Q: What surface does this antibody Fv cover on its target, a DUF2218 domain-containing protein from Alphaproteobacteria?

The target: MTITATVPTTSASRYLQQLCKHWSHKFEVRFDTDRGDIAFPMGAIHMEAQPDALIVSLEPSPEADVGRFKQVVADHLDRFAFREAPLSFDWQ

The starting Fv: VH: EVQLVQSGAEVKKPGASVKVSCKASGYTFTRYGIHWVRQAPGQGLEWIGYIYPRTGSTTYRRKFQGRVTMTADTSTSTVYMELSSLRSEDTAVYYCARDYGDFVLLDYWGQGTLVTVSS VL: DVQVTQSPSSLSASVGDRVTITCRSSQSLTTSRGTNQLSWYLHKPGKAPQLLIYEGSNRASGVPDRFSGSGSGTDFTLTISSLQPEDFATYYCQQGYEPPYTFGQGTKVEIK

Folding the sequences together gives this model.
């Protein structure tokens, strides 16, 4: 099951890279300026930076609390986006 | 079922080192951090530090910096905490605990390992 | 470093009593989205600590309804609505916002 949010921002690449670098100290992470993939405890996180949005996709583990997963990811992205936080996540 | 099983009690002399193990099972070992917490007799819980096994990344409370070393062996799903230059104040029960995220909450704990430092 | 301070240090209570324990942080533990990075644990001698409450108010799996957490910012409360014989223990709060992830000094709940 994949859950996706579009996050409106003109700083998508910066936030993607900041989050991926932050979590690369703890988890398995691959990223560049445009894409990021994180093996997180609650499941896989995939990000794509677009000029006017950050696309965030979650693949929850079978026993993950999906609501908490969404919240943890959003809280961490907000830390990097303090000037425009809270970011708007439209989860689908 | 998530389990953290720790090594047995230790008795040490001042100045020695102790290495406590914590073997994890029931989950994907490399996706979670492991924290160490101790409780000295008559005292509260004291956070020591953590390790993230995937990367080997560690953070230690300042008072333990230079005396504590945490390592992980992913082939055995085991973390280790070594504390050197032991003093009588290091007598405590040492717990390992699993971190369920980067905003810390410690959802599963080992049974504890008593380390006694005496002359 | 973030400090958390519990009150009281100990209390005596009878089965059936309502018990409240407070935890005060030296800085806010609330994120920009309003989540509170504070947990509560129960600890009995000879046993491992047990997570009771996370993120200020969420009960961990298997924790009875009589345990509730509340508060935000710097002030948090653990409430046991009707104390049971198995609830005599020491309770700790822990801030989970940033290292070092400090615990409160503990509150020992004893039977009267």
């Amino acid at each position: 099951m994949t859950i996706t949010a579009t996050v409106p921002t003109t700083s998508a690449s910066r936030y993607l890279q900041q989050l991926c670098k932050h979590w690369s100290h703890k988890f398995e992470v691959r990223f560049d300026t445009d894409r990021g993939d994180i093996a997180f405890p609650m499941g896989a996180i995939h990000m794509e930076a677009q000029p006017d949005a950050l696309i965030v996709s979650l693949e929850p583990s079978p026993e993950a609390d999906v609501g908490r997963f969404k919240q943890v990811v959003a809280d961490h992205l907000d830390r990097f986006a303090f000037r425009e936080a809270p970011l708007s996540f439209d989860w689908q | 079922e998530v389990q953290l099983v720790q090594s047995g009690a230790e008795v040490k002399k001042p100045g020695a080192s102790v290495k406590v193990s914590c073997k994890a099972s029931g989950y994907t070992f490399t996706r979670y951090g492991i924290h160490w917490v101790r409780q000295a007799p008559g005292q509260g819980l004291e956070w020591i530090g953590y390790i993230y096994p995937r990367t080997g990344s560690t953070t230690y409370r300042r008072k333990f910096q230079g005396r504590v070393t945490m390592t992980a062996d992913t082939s055995t799903s085991t973390v280790y905490m070594e504390l050197s230059s032991l003093r009588s104040e290091d007598t405590a029960v040492y717990y390992c605990a699993r971190d369920y995220g980067d905003f810390v909450l410690l959802d599963y704990w080992g049974q504890g390992t008593l380390v006694t430092v005496s002359s | 470093d973030v400090q958390v301070t519990q009150s009281p240090s100990s209390l005596s209570a009878s089965v059936g009593d309502r018990v409240t324990i407070t935890c005060r942080s030296s800085q806010s533990l609330t994120t920009s989205r309003g989540t509170n990075q504070l947990s509560w644990y129960l600890h009995k001698p000879g046993k491992a600590p047990q997570l009771l409450i996370y993120e200020g108010s969420n009960r961990a799996s298997g924790v009875p309804d009589r345990f509730s957490g509340s508060g935000s910012g710097t002030d948090f409360t653990l409430t046991i609505s009707s104390l049971q014989p198995e609830d005599f223990a020491t309770y700790y709060c822990q801030q989970g916002y940033e290292p070092p992830y400090t615990f409160g000094q503990g509150t020992k709940v004893e039977i009267k």

A: The heavy chain covers the target's H22 to E28 and A39 to M42 stretches. Both chains meet the helix from R68 to R79, and the light chain reaches L87 and F89. Numbering is sequential along each chain, and residues without a chain label are the target's. Structures and outcomes are computed rather than measured, with each substitution's effect inferred from the predicted interface.

Q: Heavy-chain Y52, in CDR-H2, rests against K26 and F27. Does heavy-chain Y52H weaken or strengthen predicted binding?

A: It weakens it. Histidine keeps both contacts and adds a hydrogen bond to the K26 backbone, but CDR-H3 loses contacts with R68 and K26. The smaller, more polar ring may fit less snugly.

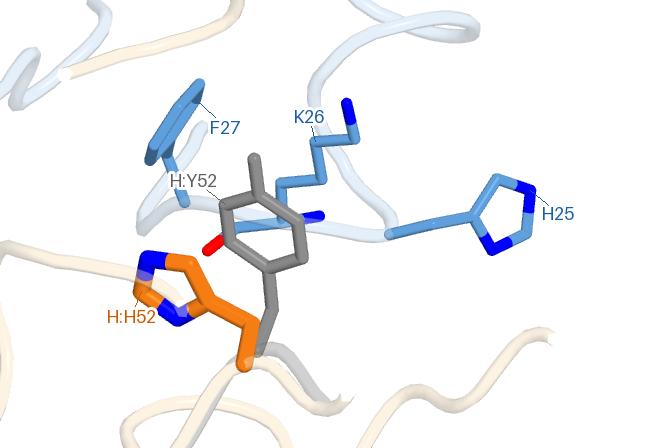
Heavy-chain Y52H beside H25, K26 and F27, with the old side chain gray, the new one orange and target residues blue. Only one of the repeated predictions is pictured each time, with dashes for its possible hydrogen bonds; only those that persist from model to model count as bonds in the text.

Q: Heavy-chain R54 lies against E28, while light-chain G56 and P99 make no steady target contact. Would heavy-chain R54S + light-chain G56A + light-chain P99D leave predicted binding unaffected?

A: No, binding is expected to rise, and this mutant becomes the parent sequence, the basis for comparison. The serine only grazes the target, and both light-chain positions stay out of contact, though CDR-L1 gains hydrogen bonds to D75. No single substitution can take the credit.

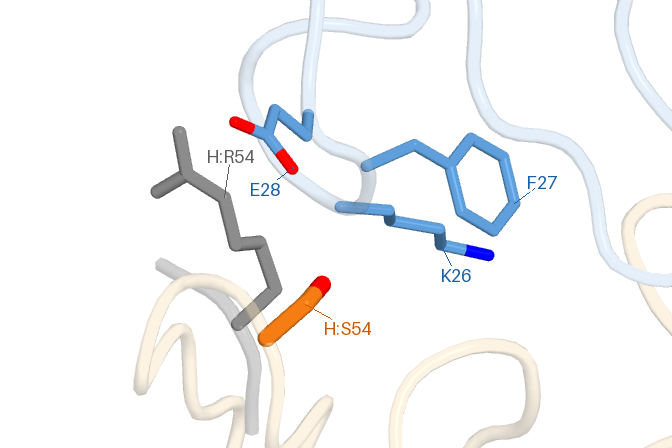
Heavy-chain R54S near K26, F27 and E28.

Q: Is it correct that heavy-chain Y52L, replacing the ring against K26 and F27, outperforms the parent sequence in predicted binding?

A: No, it underperforms. Leucine touches the same residues, so the contacts leave the loss unexplained; perhaps a flat ring suits this surface better.

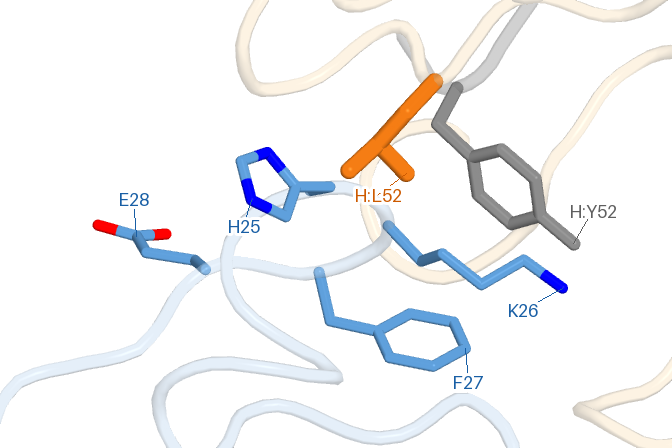
Heavy-chain Y52L beside target residues H25 to E28.

Q: Heavy-chain T55 contacts K26 and F27 and hydrogen-bonds to the K26 backbone. Does heavy-chain T55D gain or lose modelled affinity?

A: It loses affinity in the prediction. Aspartate gives up those contacts and settles against H25. Unlike threonine, its side chain cannot donate a hydrogen bond to a backbone carbonyl, which may explain the loss.

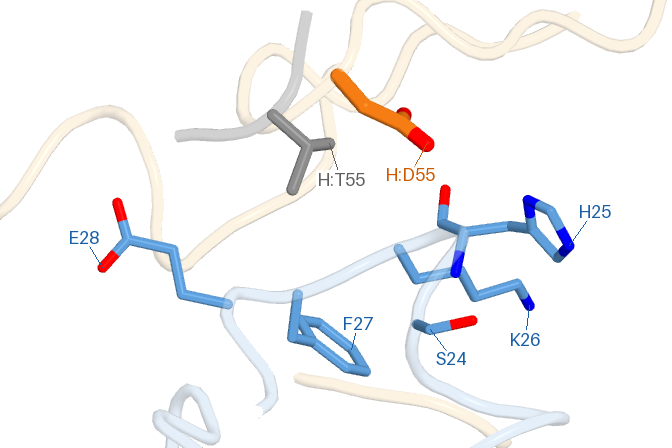
Heavy-chain T55D along target residues S24 to E28.

Q: Heavy-chain G101, in CDR-H3, just brushes P41. Might heavy-chain G101Y make a weaker predicted binder?

A: Yes, it is predicted to be weaker. Tyrosine reaches M42, R68 and V72 and hydrogen-bonds to R68, but heavy-chain T55 leaves F27 and light-chain S32 loses its bond to D75. Accommodating the ring may disturb the wider fit.

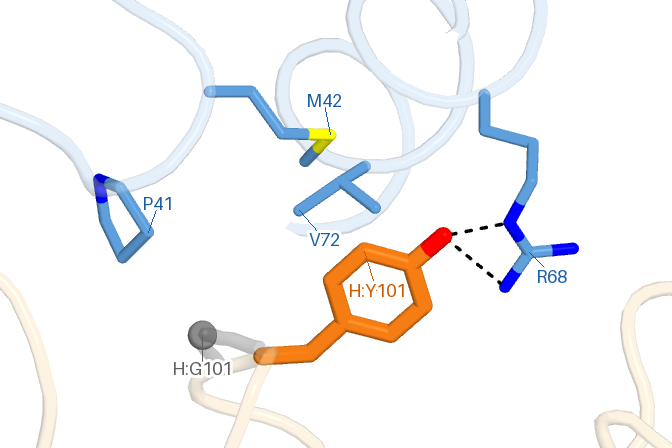
Heavy-chain G101Y among P41, M42, R68 and V72.

Q: Light-chain R33, in CDR-L1, forms a salt bridge with D78, lies against A74, D75 and F89, and hydrogen-bonds to the L87 backbone. Its own backbone bonds to Q71 and D75. Predict which way light-chain R33K shifts affinity.

A: Downward; affinity is expected to drop. Lysine keeps everything except the Q71 bond, so charge alone seems insufficient. Arginine's broad, flat tip probably offers better hydrogen-bond geometry.

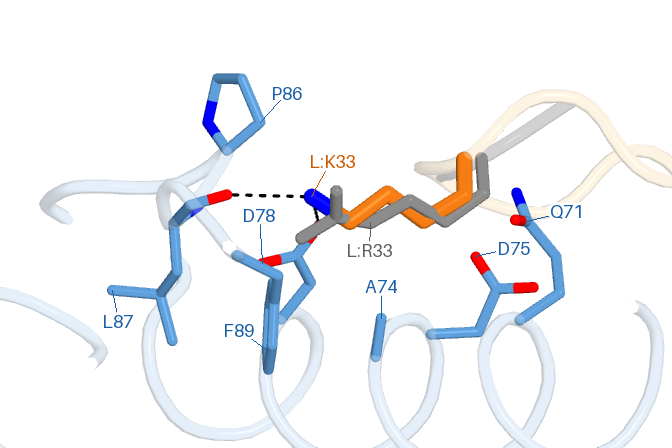
Light-chain R33K with D75, D78, L87 and F89.

Q: Heavy-chain Y32 touches P41, heavy-chain Y52 meets K26 and F27, and light-chain Y97 skims R79. Does heavy-chain Y32D + heavy-chain Y52F + light-chain Y97D weaken or strengthen predicted binding?

A: It weakens it greatly. The Fv cannot be placed reliably on the target, so new contacts are unknown, and the effects of the substitutions cannot be separated.

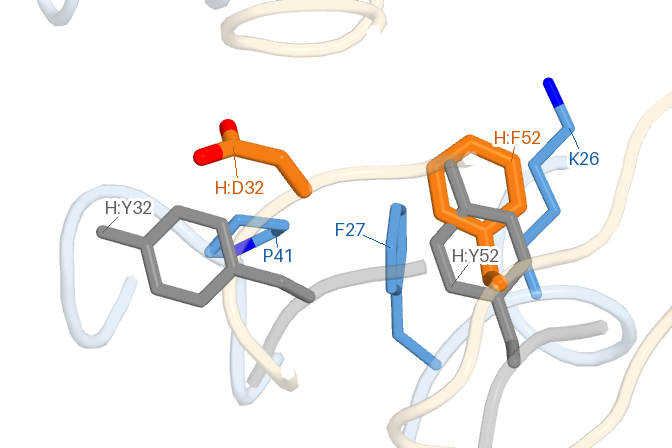
Heavy-chain Y32D + Y52F with K26, F27 and P41.

Q: Is it true that heavy-chain Y52I, at the K26 and F27 contact, would leave predicted binding unaffected?

A: No, binding is expected to drop sharply. Isoleucine retains K26 but loses F27. Its branch near the backbone probably makes it a poor substitute for the longer, flat tyrosine.

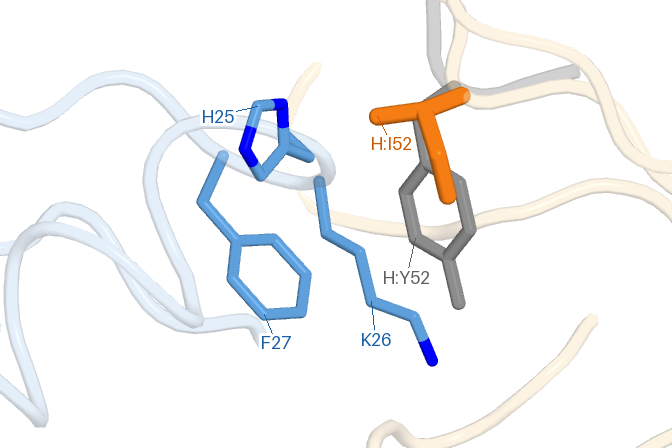
Heavy-chain Y52I beside H25, K26 and F27.

Q: Light-chain R33W replaces the arginine that links D78 and the L87 backbone. Is it correct to expect this mutant to outperform the parent sequence?

A: No, it is predicted to underperform by a wide margin. The pose shifts, placing tryptophan against H22, D75, H76, R79 and F80, and heavy-chain R31 loses its bond to the F40 backbone. The bulky, neutral ring apparently cannot maintain the D78 and L87 anchor.

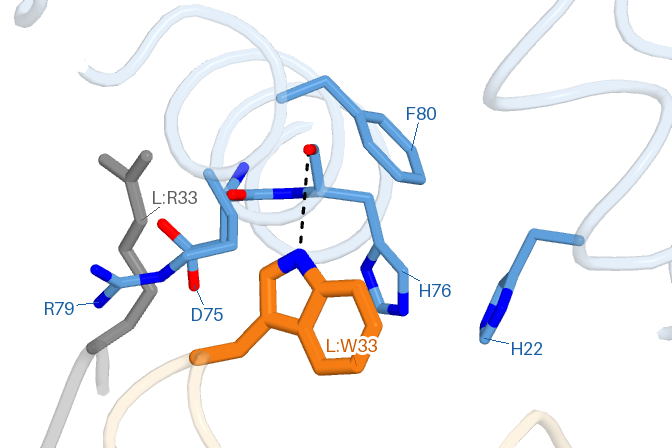
Light-chain R33W near H22, D75, H76, R79 and F80, with the old binder laid onto the new pose.

Q: Light-chain R33H puts histidine at that same D78 and L87 site. Does it gain or lose modelled affinity?

A: It loses modelled affinity. Histidine stays against A74, D75 and F89, but the D78 salt bridge becomes a hydrogen bond and the L87 bond disappears. It is probably too short and mostly uncharged.

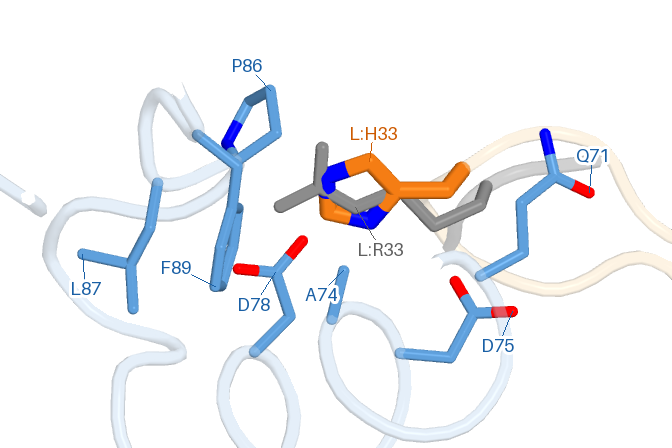
Light-chain R33H with A74, D75, D78, L87 and F89.

Q: Heavy-chain D102 hydrogen-bonds to H22, W23 and H76, and light-chain T35 touches Q71. Could you tell me whether heavy-chain D102Y + light-chain T35L makes a weaker predicted binder?

A: Yes, a far weaker one in the prediction. Tyrosine meets F40, V72 and H76, and leucine meets Q71, V72 and D75, but the aspartate's hydrogen bonds vanish. Losing that polar network is a plausible cause, although the leucine may contribute.

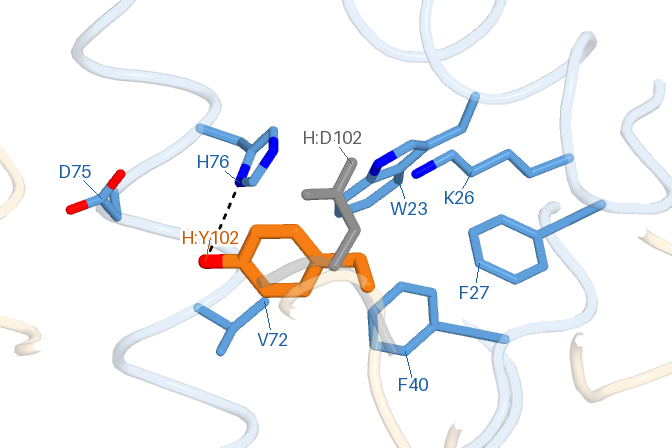
Heavy-chain D102Y among W23, K26, F40, V72 and H76.

Q: Heavy-chain F103 sits against D75 and H76, and its backbone bonds to R68. Predict the direction in which heavy-chain F103G moves affinity.

A: Downward; predicted affinity falls. Glycine makes no lasting contact, and CDR-L1 loses hydrogen bonds to D75. The ring probably both covers the helix and supports the neighboring loop.

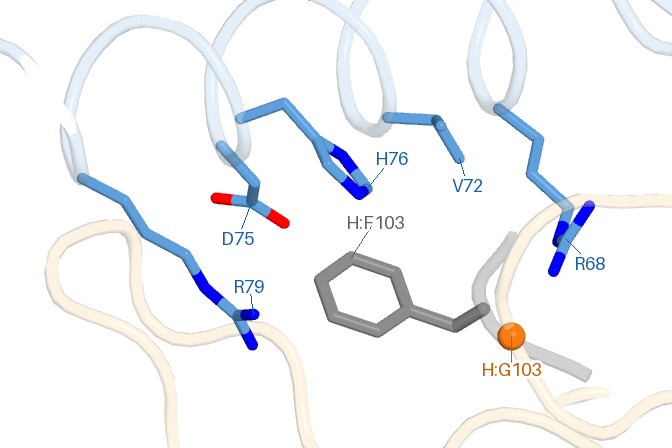
Heavy-chain F103G facing R68, D75, H76 and R79.

Q: Heavy-chain Y100 leans on M42 and R68. Does heavy-chain Y100W + F103T, which also removes the ring against D75 and H76, weaken or strengthen predicted binding?

A: It weakens it substantially. Tryptophan keeps only M42, while threonine bonds to R68 but leaves D75 and H76. CDR-L1 again loses bonds to D75, consistent with a supporting role for the phenylalanine, though either substitution could be costly.

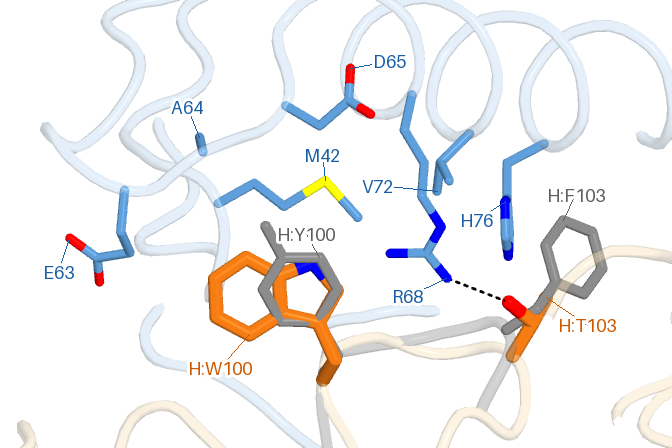
Heavy-chain Y100W + F103T near M42, R68, V72 and H76.

Q: Heavy-chain S57, in CDR-H2, hydrogen-bonds to the H25 backbone. Would heavy-chain S57N leave predicted binding unaffected?

A: No, binding is expected to rise, and this mutant becomes the parent sequence. Asparagine bonds to the backbones of both S24 and H25 and rests against H25. Its longer amide side chain probably reaches the end of this helix more easily.

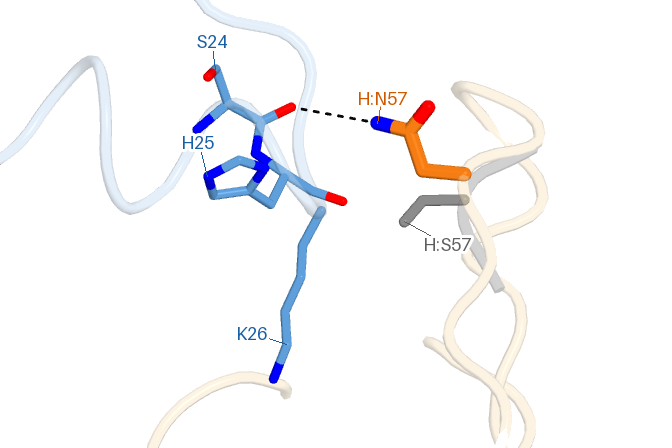
Heavy-chain S57N beside S24, H25 and K26.

Q: Light-chain R33 still engages D78, L87 and F89. Is it correct that light-chain R33Y outperforms the new parent sequence in predicted binding?

A: No, it falls far short, and no reliable binding arrangement emerges. Losing the salt bridge while adding a bulky ring is a possible reason, as with tryptophan.

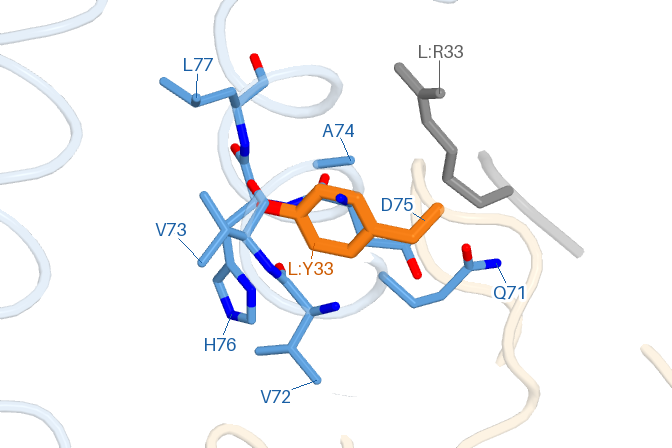
Light-chain R33Y laid onto the earlier design's pose, beside target residues Q71 to L77.

Q: Heavy-chain N57 bonds to S24 and H25, while heavy-chain S54 and light-chain D99 lack steady contacts. Might heavy-chain S54R + heavy-chain N57S + light-chain D99P make a weaker predicted binder?

A: Yes, it is predicted to be much weaker. Arginine regains E28, but serine scarcely reaches H25, and CDR-H2 loses contacts with K26 and F27. These reversions suggest that the earlier substitutions matter as a group, and that light-chain G56A alone cannot sustain the gains.

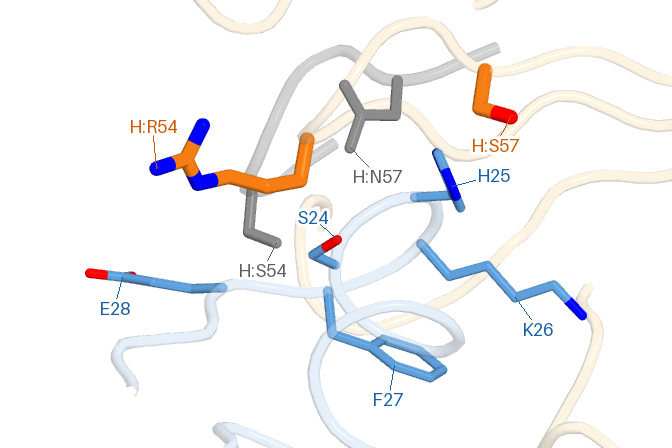
Heavy-chain S54R + N57S along target residues S24 to E28.

Q: Heavy-chain Y100 now only grazes P41 and R68, while light-chain E55, in CDR-L2, forms a salt bridge with R68. Predict how heavy-chain Y100E + light-chain E55D shifts affinity.

A: Upward; predicted affinity rises, and both substitutions are kept. Glutamate contacts M42 and forms its own salt bridge with R68, while the shorter aspartate preserves the existing bridge and lies against R68. Flanking this arginine with acids probably helps, though neither substitution is tested alone.

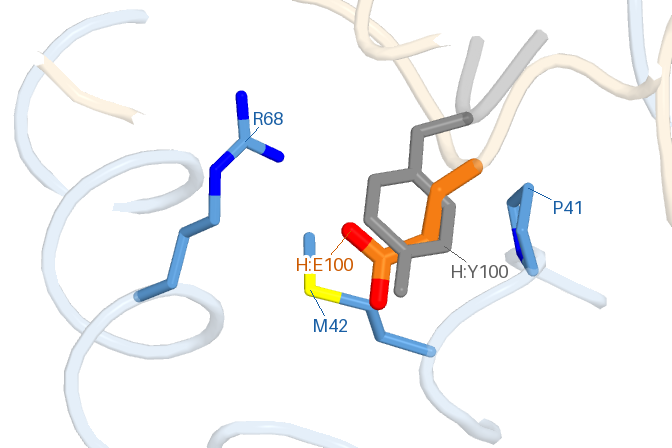
Heavy-chain Y100E with P41, M42 and R68.

Q: Which design comes out best overall?

A: The one carrying heavy-chain R54S + S57N + Y100E and light-chain E55D + G56A + P99D. It is predicted to bind far better than the start, with a confidently modelled interface.

Its sequence: VH: EVQLVQSGAEVKKPGASVKVSCKASGYTFTRYGIHWVRQAPGQGLEWIGYIYPSTGNTTYRRKFQGRVTMTADTSTSTVYMELSSLRSEDTAVYYCARDEGDFVLLDYWGQGTLVTVSS VL: DVQVTQSPSSLSASVGDRVTITCRSSQSLTTSRGTNQLSWYLHKPGKAPQLLIYDASNRASGVPDRFSGSGSGTDFTLTISSLQPEDFATYYCQQGYEDPYTFGQGTKVEIK

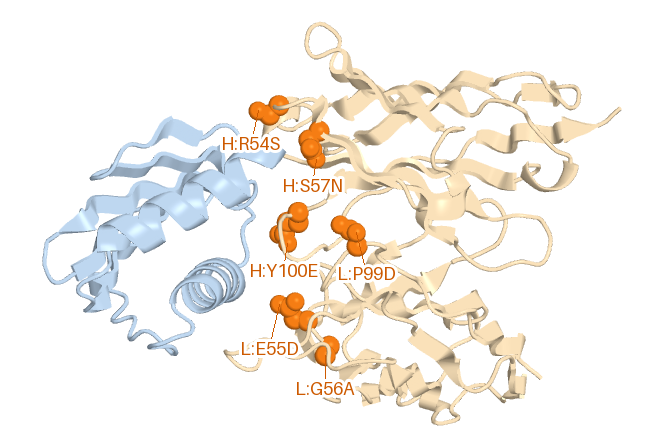
The final complex, with the target pale blue, the binder pale orange and side chains that differ from the start as orange spheres.

Q: What does this target want from a binder?

A: Along the R68 to R79 helix, the predictions favor complementary charges: arginine at light-chain 33 for D78, and acids at heavy-chain 100 and light-chain 55 for R68. Between them, heavy-chain F103 covers D75 and H76, while small hydroxyl side chains in CDR-L1 bond to D75. Heavy-chain D102 links H22, W23, K26 and H76, though its contribution is not isolated.

Around H25 to F27, they favor tyrosine at heavy-chain 52 and neutral hydrogen-bond donors, threonine and asparagine, at heavy-chain 55 and 57. Heavy-chain R31 and Y32 hold the backbone of F40 and P41.

They disfavor replacing light-chain R33, even with lysine, and removing the ring at heavy-chain 103. The same goes for histidine, leucine or isoleucine at heavy-chain 52, aspartate at heavy-chain 55, and tyrosine at heavy-chain 101, where added contacts do not bring better predicted binding.